The target is a universal stress protein from Anaerosphaera.

Target sequence: MKILIPVDGSKMTKNVIDKAEEIGKVFEAKLILMTVLDSANLTDRYFYATAYTSKLKELENMLEKLKEENSDYPYEIETVLKTGMPYDEIVKLADEEDVDLIVMGNRGLGAFSRTLLGSVSNKVLNHSDKSVLVVKTDLEEED

The starting design is a minibinder of 80 residues: MSLEKAERIVRLIKEEMKADDARLLEILSENTIRFSLRYDGKSQIYELDVKSYTILVLKGQKGQSQEVTNMIFDVVEKYV

Folding the sequences together gives this model.
């Protein structure tokens, strides 16, 4: 069994990973932690070359830190960094890896979206035929 | 959970969302129910865990929106 977990490093990432691990332990699942550098940061390559490289390294370090923080998970954890449109890269990777489940927060990937209606999780639900577990991550917010 | 509580949750979901239909399908555990919901002309089966606040959307049912899952969460948070 393979579980895809798109992450953004927000304070809610732990809740999403914890829920995915609860399921993964039951099914002896491989976890795929992935994140996406939004391709909007590539629209002016000349102005963003250093910022782009710095952001890639930041995201790589975030994924490795999350993997290390979850080293007590008894099965395989893989990390994947993509560049592109977040929902599109999530749906593509889910198909390529033939994952059984995508686990996401109800506000999408947080930092990738600033609106509840335009969230990445909404677009994944609309465009993927994989099972999706939606985890409520806004219990501490009033809106 | 009791049948009475499960049916109440599904009825509240239907009423608060103004859904076209909602039906309890199965009580899976003390905290988890499976139900069908027809909303905005689209039907979907959900598995709702009211303790952990999770919703499973089953594969092969494209076209579901985060809006619907958020509305279900709002009902659980307000009434359960």

The site centres on a target strand, Val132 to Val135, flanked by polar loop residues that include Asp129, Ser131 and Lys136. Nearby lie the target's Asn106, a helix carrying Ser121, Asn122 and Leu125, and another carrying Lys19 and Glu22. The binder pairs its fourth strand with the target strand through backbone hydrogen bonds and sets its second helix alongside.

All structures and outcomes here come from computation, and no affinity is measured. Each mutant is made from and compared with the reference, the best design up to that point.

## Mutant 1

The binder carrying p.Ser65Trp/p.Phe73Gln is predicted to bind far more weakly than the starting design. In the reference, binder Phe73 rests against target Asn106, Val134 and Lys136, while Ser65 only grazes target Asn122 and Leu125. The mutant cannot be placed reliably on the target. Lost aromatic packing is a plausible cause, although the bulky tryptophan may also interfere.

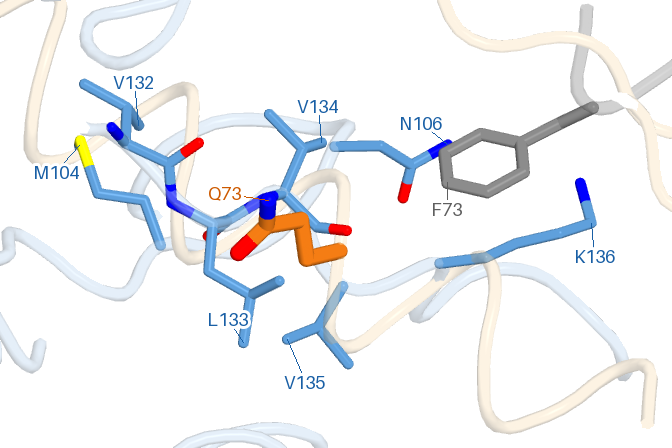
The p.Phe73Gln mutation is overlaid on the reference pose near target Asn106, Val134 and Lys136, with the old side chain gray, the new one orange and target residues blue. Here and below, any dashes link polar atoms that lie close in one sampled model; the description keeps to bonds found in a majority of the models.

## Mutant 2

Predicted binding is much weaker with p.Lys62Arg/p.Phe73Pro. Binder Lys62 lies against target Ser128 and Asp129, and arginine preserves its charge. Proline at 73 removes the aromatic ring and a backbone hydrogen bond donor within a helix, making it the likelier cause. No dependable model of the complex emerges to confirm this.

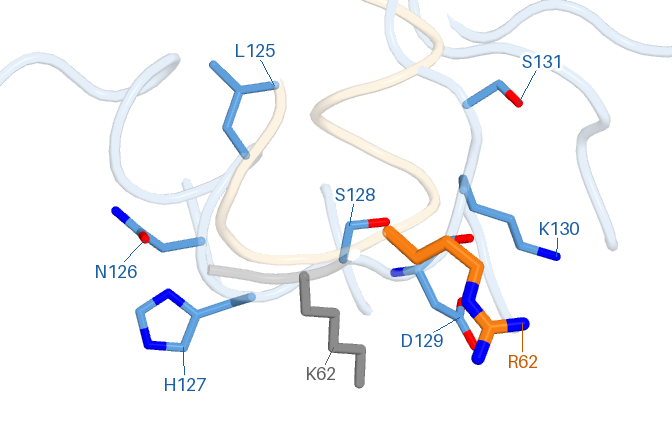
The p.Lys62Arg mutation is overlaid on the reference pose beside target His127, Ser128 and Asp129.

## Mutant 3

The p.Gly60Arg/p.Phe73Gln mutant is predicted to bind more weakly. Binder Gly60 forms a backbone hydrogen bond with target Asp129, from a loop whose shape may rely on glycine's flexibility. Arginine could disturb that shape, while glutamine again removes the ring at 73. The mutant's placement is uncertain, and the two effects cannot be separated.

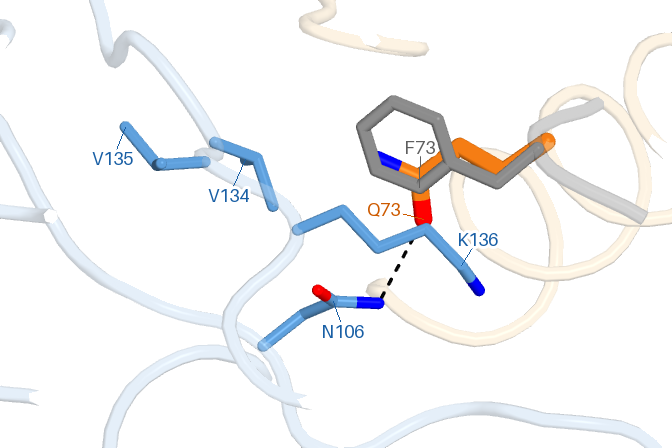
The p.Phe73Gln mutation is shown with target Asn106, Val134, Val135 and Lys136.

## Mutant 4

With p.Tyr53Met/p.Thr54Asp, the binder is predicted to bind far more weakly. Both positions belong to the pairing strand: Tyr53 contacts target Lys136 and Leu139, and Thr54 meets target Lys19, Leu133 and Val135. The new contacts cannot be assigned with confidence. Aspartate suits strands poorly and would bring charge close to hydrophobic side chains, which may compound the loss of the tyrosine ring.

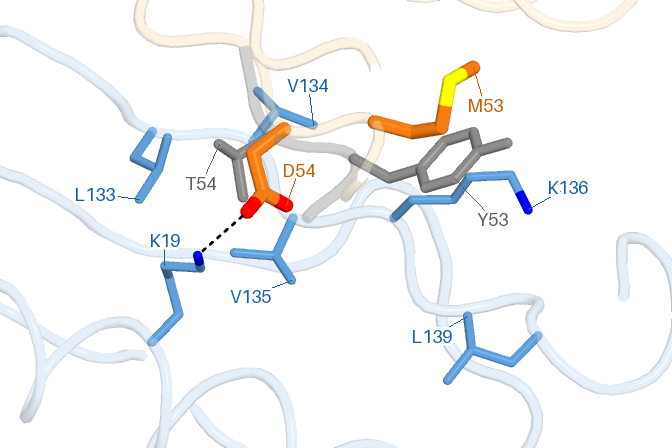
The p.Tyr53Met/p.Thr54Asp mutations appear with target Lys19, Leu133, Val135, Lys136 and Leu139.

## Mutant 5

The p.Gln66Leu mutant is predicted to bind more tightly and becomes the reference. In the binder's second helix, Gln66 forms hydrogen bonds with target Ser121 and the Asn106 backbone. Leucine gives these up but keeps the packing against target Asn106, Asn122 and Leu125, along with its backbone bond to Asn122. It also packs against Gly118 and Ser121. Nonpolar fit appears to be worth more here than the glutamine's hydrogen bonds.

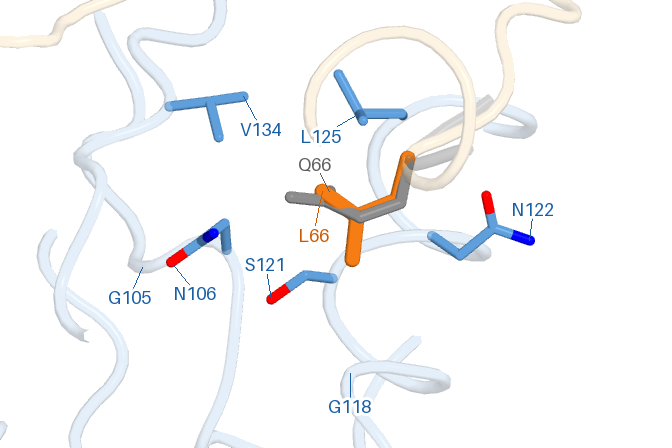
The p.Gln66Leu mutation is shown among target Asn106, Gly118, Ser121, Asn122 and Leu125.

## Mutant 6

Introducing p.Lys59Leu/p.Gln64His greatly weakens predicted binding. In the reference, binder Lys59 lies along target Lys130 and Ser131, and the backbones of Lys59 and Gln64 form hydrogen bonds with target Ser131 and Asn126, respectively. Leucine may be a poor match for this polar patch, but without a trustworthy pose neither loop mutation can be singled out.

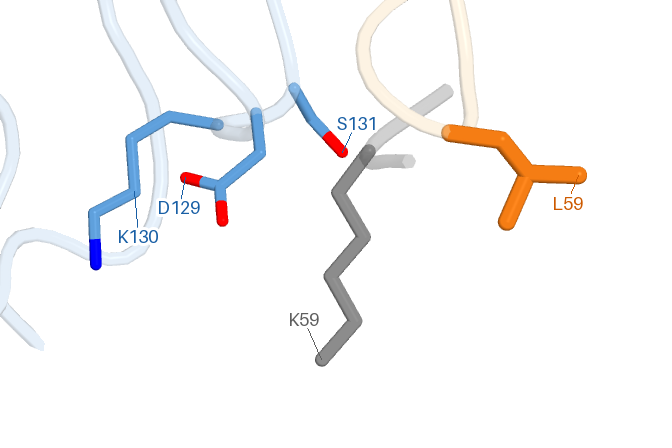
The p.Lys59Leu mutation is drawn beside target Asp129, Lys130 and Ser131.

## Mutant 7

With p.Leu58Pro/p.Gln64Ala, the binder is predicted to bind more tightly, and both mutations are carried forward. Binder position 58 only brushes target Ser131, before and after. Position 64 exchanges a backbone hydrogen bond to target Asn126 for packing against Leu125, and binder Gly63 now bonds to the Asn126 backbone. Binder Tyr53 loses its contact with target Leu139. The loop may settle more favorably, through either mutation or both.

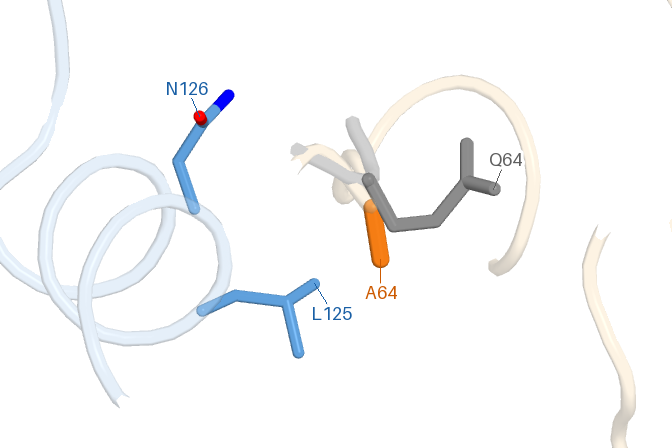
The p.Gln64Ala mutation appears with target Leu125 and Asn126.

## Mutant 8

The p.Leu56Ile/p.Glu77His mutant is predicted to bind more weakly. Isoleucine at binder position 56 still contacts target Leu133. Histidine at 77, however, loses the glutamate's salt bridge to target Lys136 and makes only glancing contact with Leu139. The missing charge pair is the more visible explanation, though altered branching at 56 may contribute.

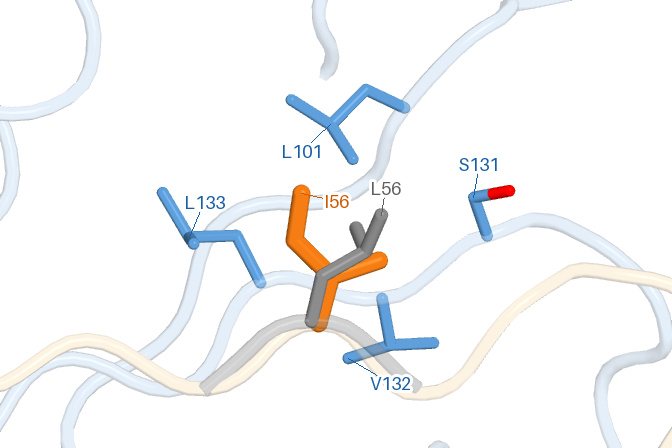
The p.Leu56Ile mutation is shown with target Leu101, Ser131, Val132 and Leu133.

## Mutant 9

The binder carrying p.Ser52Glu/p.Thr69Ile is predicted to bind far more tightly and becomes the reference. Binder Ser52 scarcely reaches target Lys19, whereas glutamate forms a salt bridge with it, despite the like charge of nearby target Glu22. In the binder's helix, Ile69 packs against target Leu125 and Val134, where threonine only skims Val134. Binder Leu66 loses a contact with that valine. Both charge pairing and hydrophobic burial plausibly help.

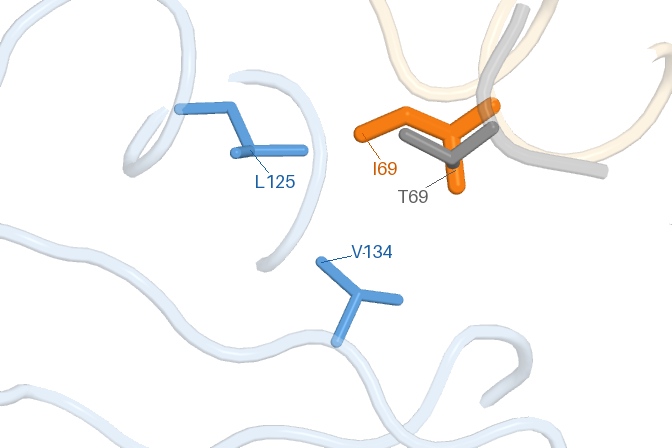
The p.Thr69Ile mutation is drawn with target Leu125 and Val134.

## Mutant 10

Predicted binding is weaker with p.Glu15Lys/p.Thr54Val. Binder position 15, in the first helix, has no consistent target contact in either form, and Val54 meets target Lys19, Leu133 and Val135 just as threonine does. The contacts do not explain the loss.

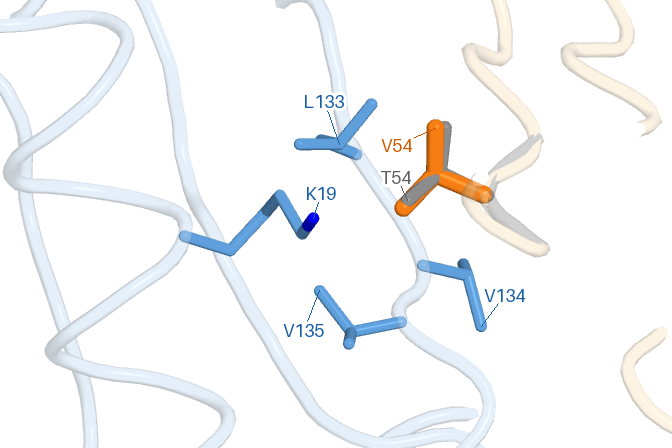
The p.Thr54Val mutation appears beside target Lys19, Leu133, Val134 and Val135.

## Mutant 11

The p.Gln61Thr mutation leaves predicted binding essentially unchanged, and the reference stands. Binder Gln61 makes marginal contact with target Ser128 and Asp129, and threonine has no persistent partner. Neighboring Lys62 also loses its packing against target His127, Ser128 and Asp129, suggesting that these loop contacts contribute little.

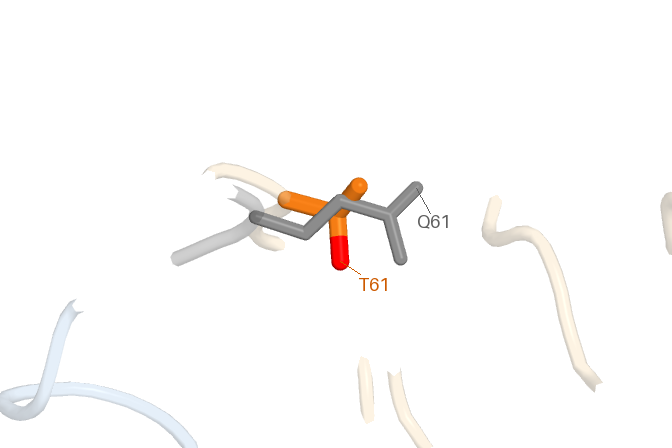
The p.Gln61Thr mutation is shown with no target residue near enough to be drawn.

## Mutant 12

The p.Ala64Asn mutant is predicted to bind about as tightly as the reference and is not retained. Asparagine keeps the packing against target Leu125 and adds hydrogen bonds to its backbone, while binder Lys59 stops packing against target Ser131. The new bonds may do little more than repay the cost of removing water from polar groups.

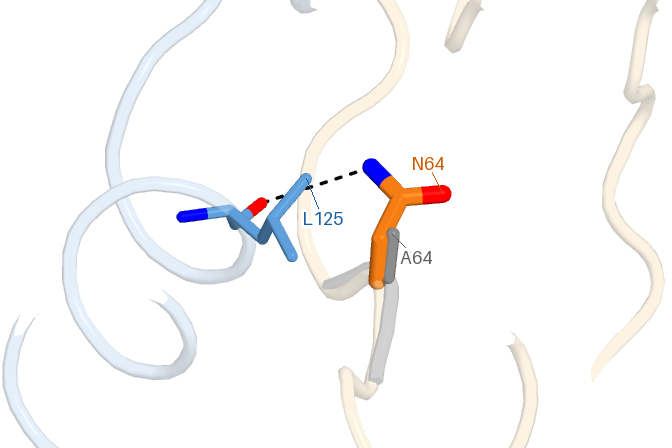
The p.Ala64Asn mutation is drawn next to target Leu125.

## Mutant 13

With p.Leu56Ala, the binder is predicted to bind far more weakly. Leu56 extends from the pairing strand onto target Leu133, whereas alanine hardly reaches Val132 or Leu133. This single mutation suggests that strand pairing needs the support of a sizeable hydrophobic side chain here.

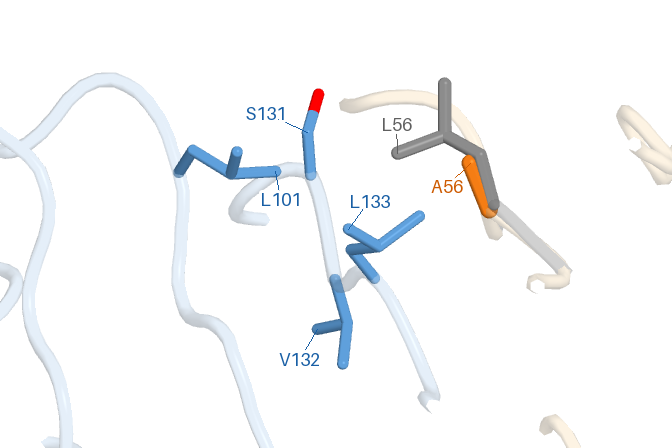
The p.Leu56Ala mutation appears with target Leu101, Ser131, Val132 and Leu133.

## Mutant 14

The p.Asn70His/p.Phe73Arg mutant is predicted to bind much more weakly. Binder position 70 trades its hydrogen bond to target Asn106 for simple packing. Arg73 loses the ring's contacts with target Asn106 and Val134, retaining only Lys136, which shares its positive charge. The binder strand also suffers: Tyr53 loses its backbone bond to target Lys136, and Thr54 its contacts with target Lys19 and Leu133. A poor fit in the helix may thus spread across the interface.

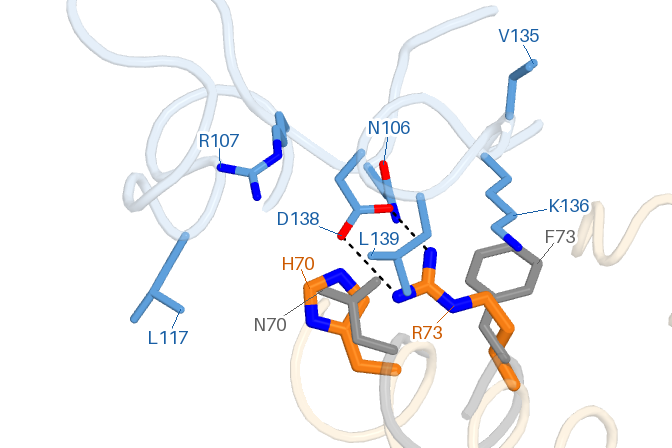
The p.Asn70His/p.Phe73Arg mutations are shown with target Asn106, Arg107, Val135 and Lys136.

## Mutant 15

Introducing p.Lys59Val/p.Glu77Lys weakens predicted binding. Binder Val59 loses the hydrogen bond and packing with target Ser131, and Gly60 loses its bond to target Asp129. Lys77 gives up the salt bridge with target Lys136, instead pairing with Glu142 and bonding to the Leu139 backbone. These contacts, and gains at binder Gly63 and Leu66, apparently fail to compensate, though either mutation could be responsible.

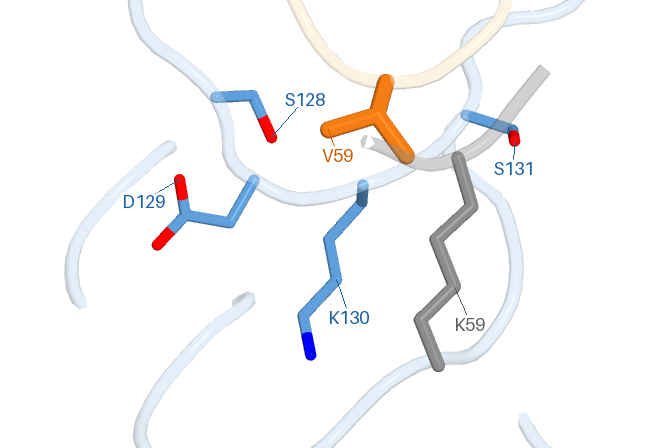
The p.Lys59Val mutation is drawn with target Ser128, Asp129, Lys130 and Ser131.

## Mutant 16

The p.Phe73Leu mutant is predicted to bind far more weakly. Leucine keeps contact with target Lys136 but loses Asn106 and Val134, and a new salt bridge from binder Asp74 to Lys136 does not rescue it. Hydrophobicity alone seems insufficient at 73, where the broad phenyl ring spans more of the target surface.

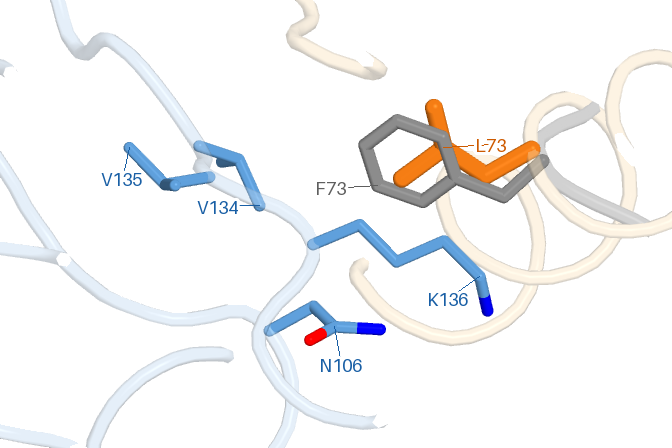
The p.Phe73Leu mutation appears with target Asn106, Val134, Val135 and Lys136.

## Mutant 17

With the reversion p.Glu52Ser, the binder is predicted to bind more weakly. The salt bridge to target Lys19 gives way to faint contact. This isolates a contribution from binder Glu52 and suggests that attraction to Lys19 outweighs repulsion from target Glu22.

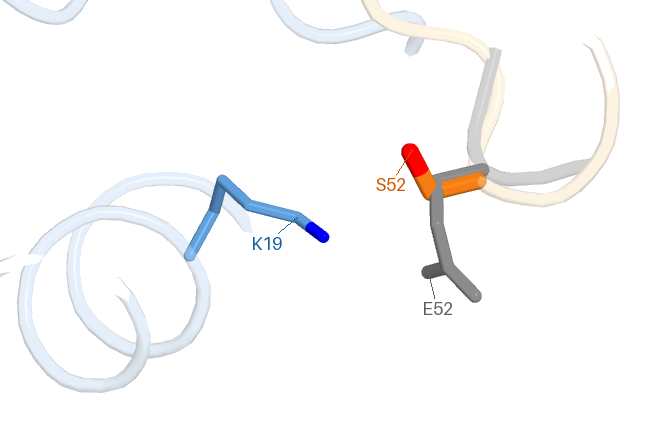
The p.Glu52Ser mutation is shown beside target Lys19.

## Final design

The best design overall is mutant 9, which carries p.Ser52Glu/p.Leu58Pro/p.Gln64Ala/p.Gln66Leu/p.Thr69Ile. It is predicted to bind far more tightly than the starting design, and its interface is modelled with confidence.

Final sequence: MSLEKAERIVRLIKEEMKADDARLLEILSENTIRFSLRYDGKSQIYELDVKEYTILVPKGQKGASLEVINMIFDVVEKYV

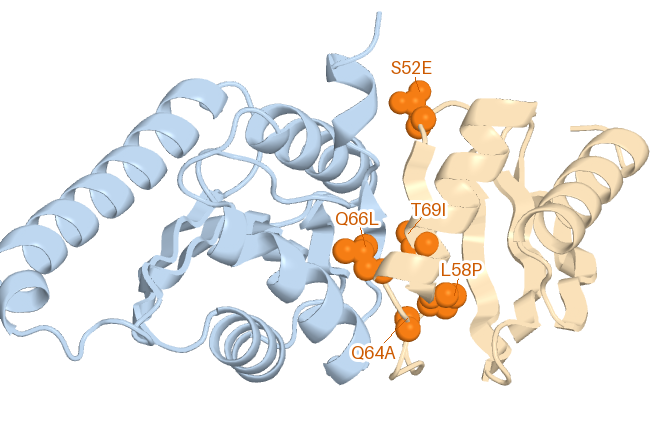
The final complex is shown with the target pale blue, the binder pale orange and side chains that differ from the start as orange spheres.

## What the target wants from a binder

The predictions favor a paired strand in which binder Tyr53, Ile55 and Val57 form backbone bonds with target Lys136, Val134 and Val132. Hydrophobic side chains support it: leucine at binder position 56 against target Leu133, leucine at 66 and probably isoleucine at 69 around target Leu125, and phenylalanine at 73 across target Asn106, Val134 and Lys136.

They also favor acidic partners for the target's lysines: binder Glu52 for Lys19 and, on evidence from double mutants only, Glu77 for Lys136. Binder Pro58 and Ala64 are favored as a pair, while threonine at 61 and asparagine at 64 are tolerated without gain.

The clearest changes to avoid are shrinking Leu56, replacing the Phe73 ring and removing the Glu52 charge. Binder Tyr53, Thr54, Lys59, Gly60 and Asn70 are prudent to keep, although each is changed only alongside another mutation. Extra hydrogen bonds or salt bridges do not ensure tighter predicted binding, particularly when packing is lost.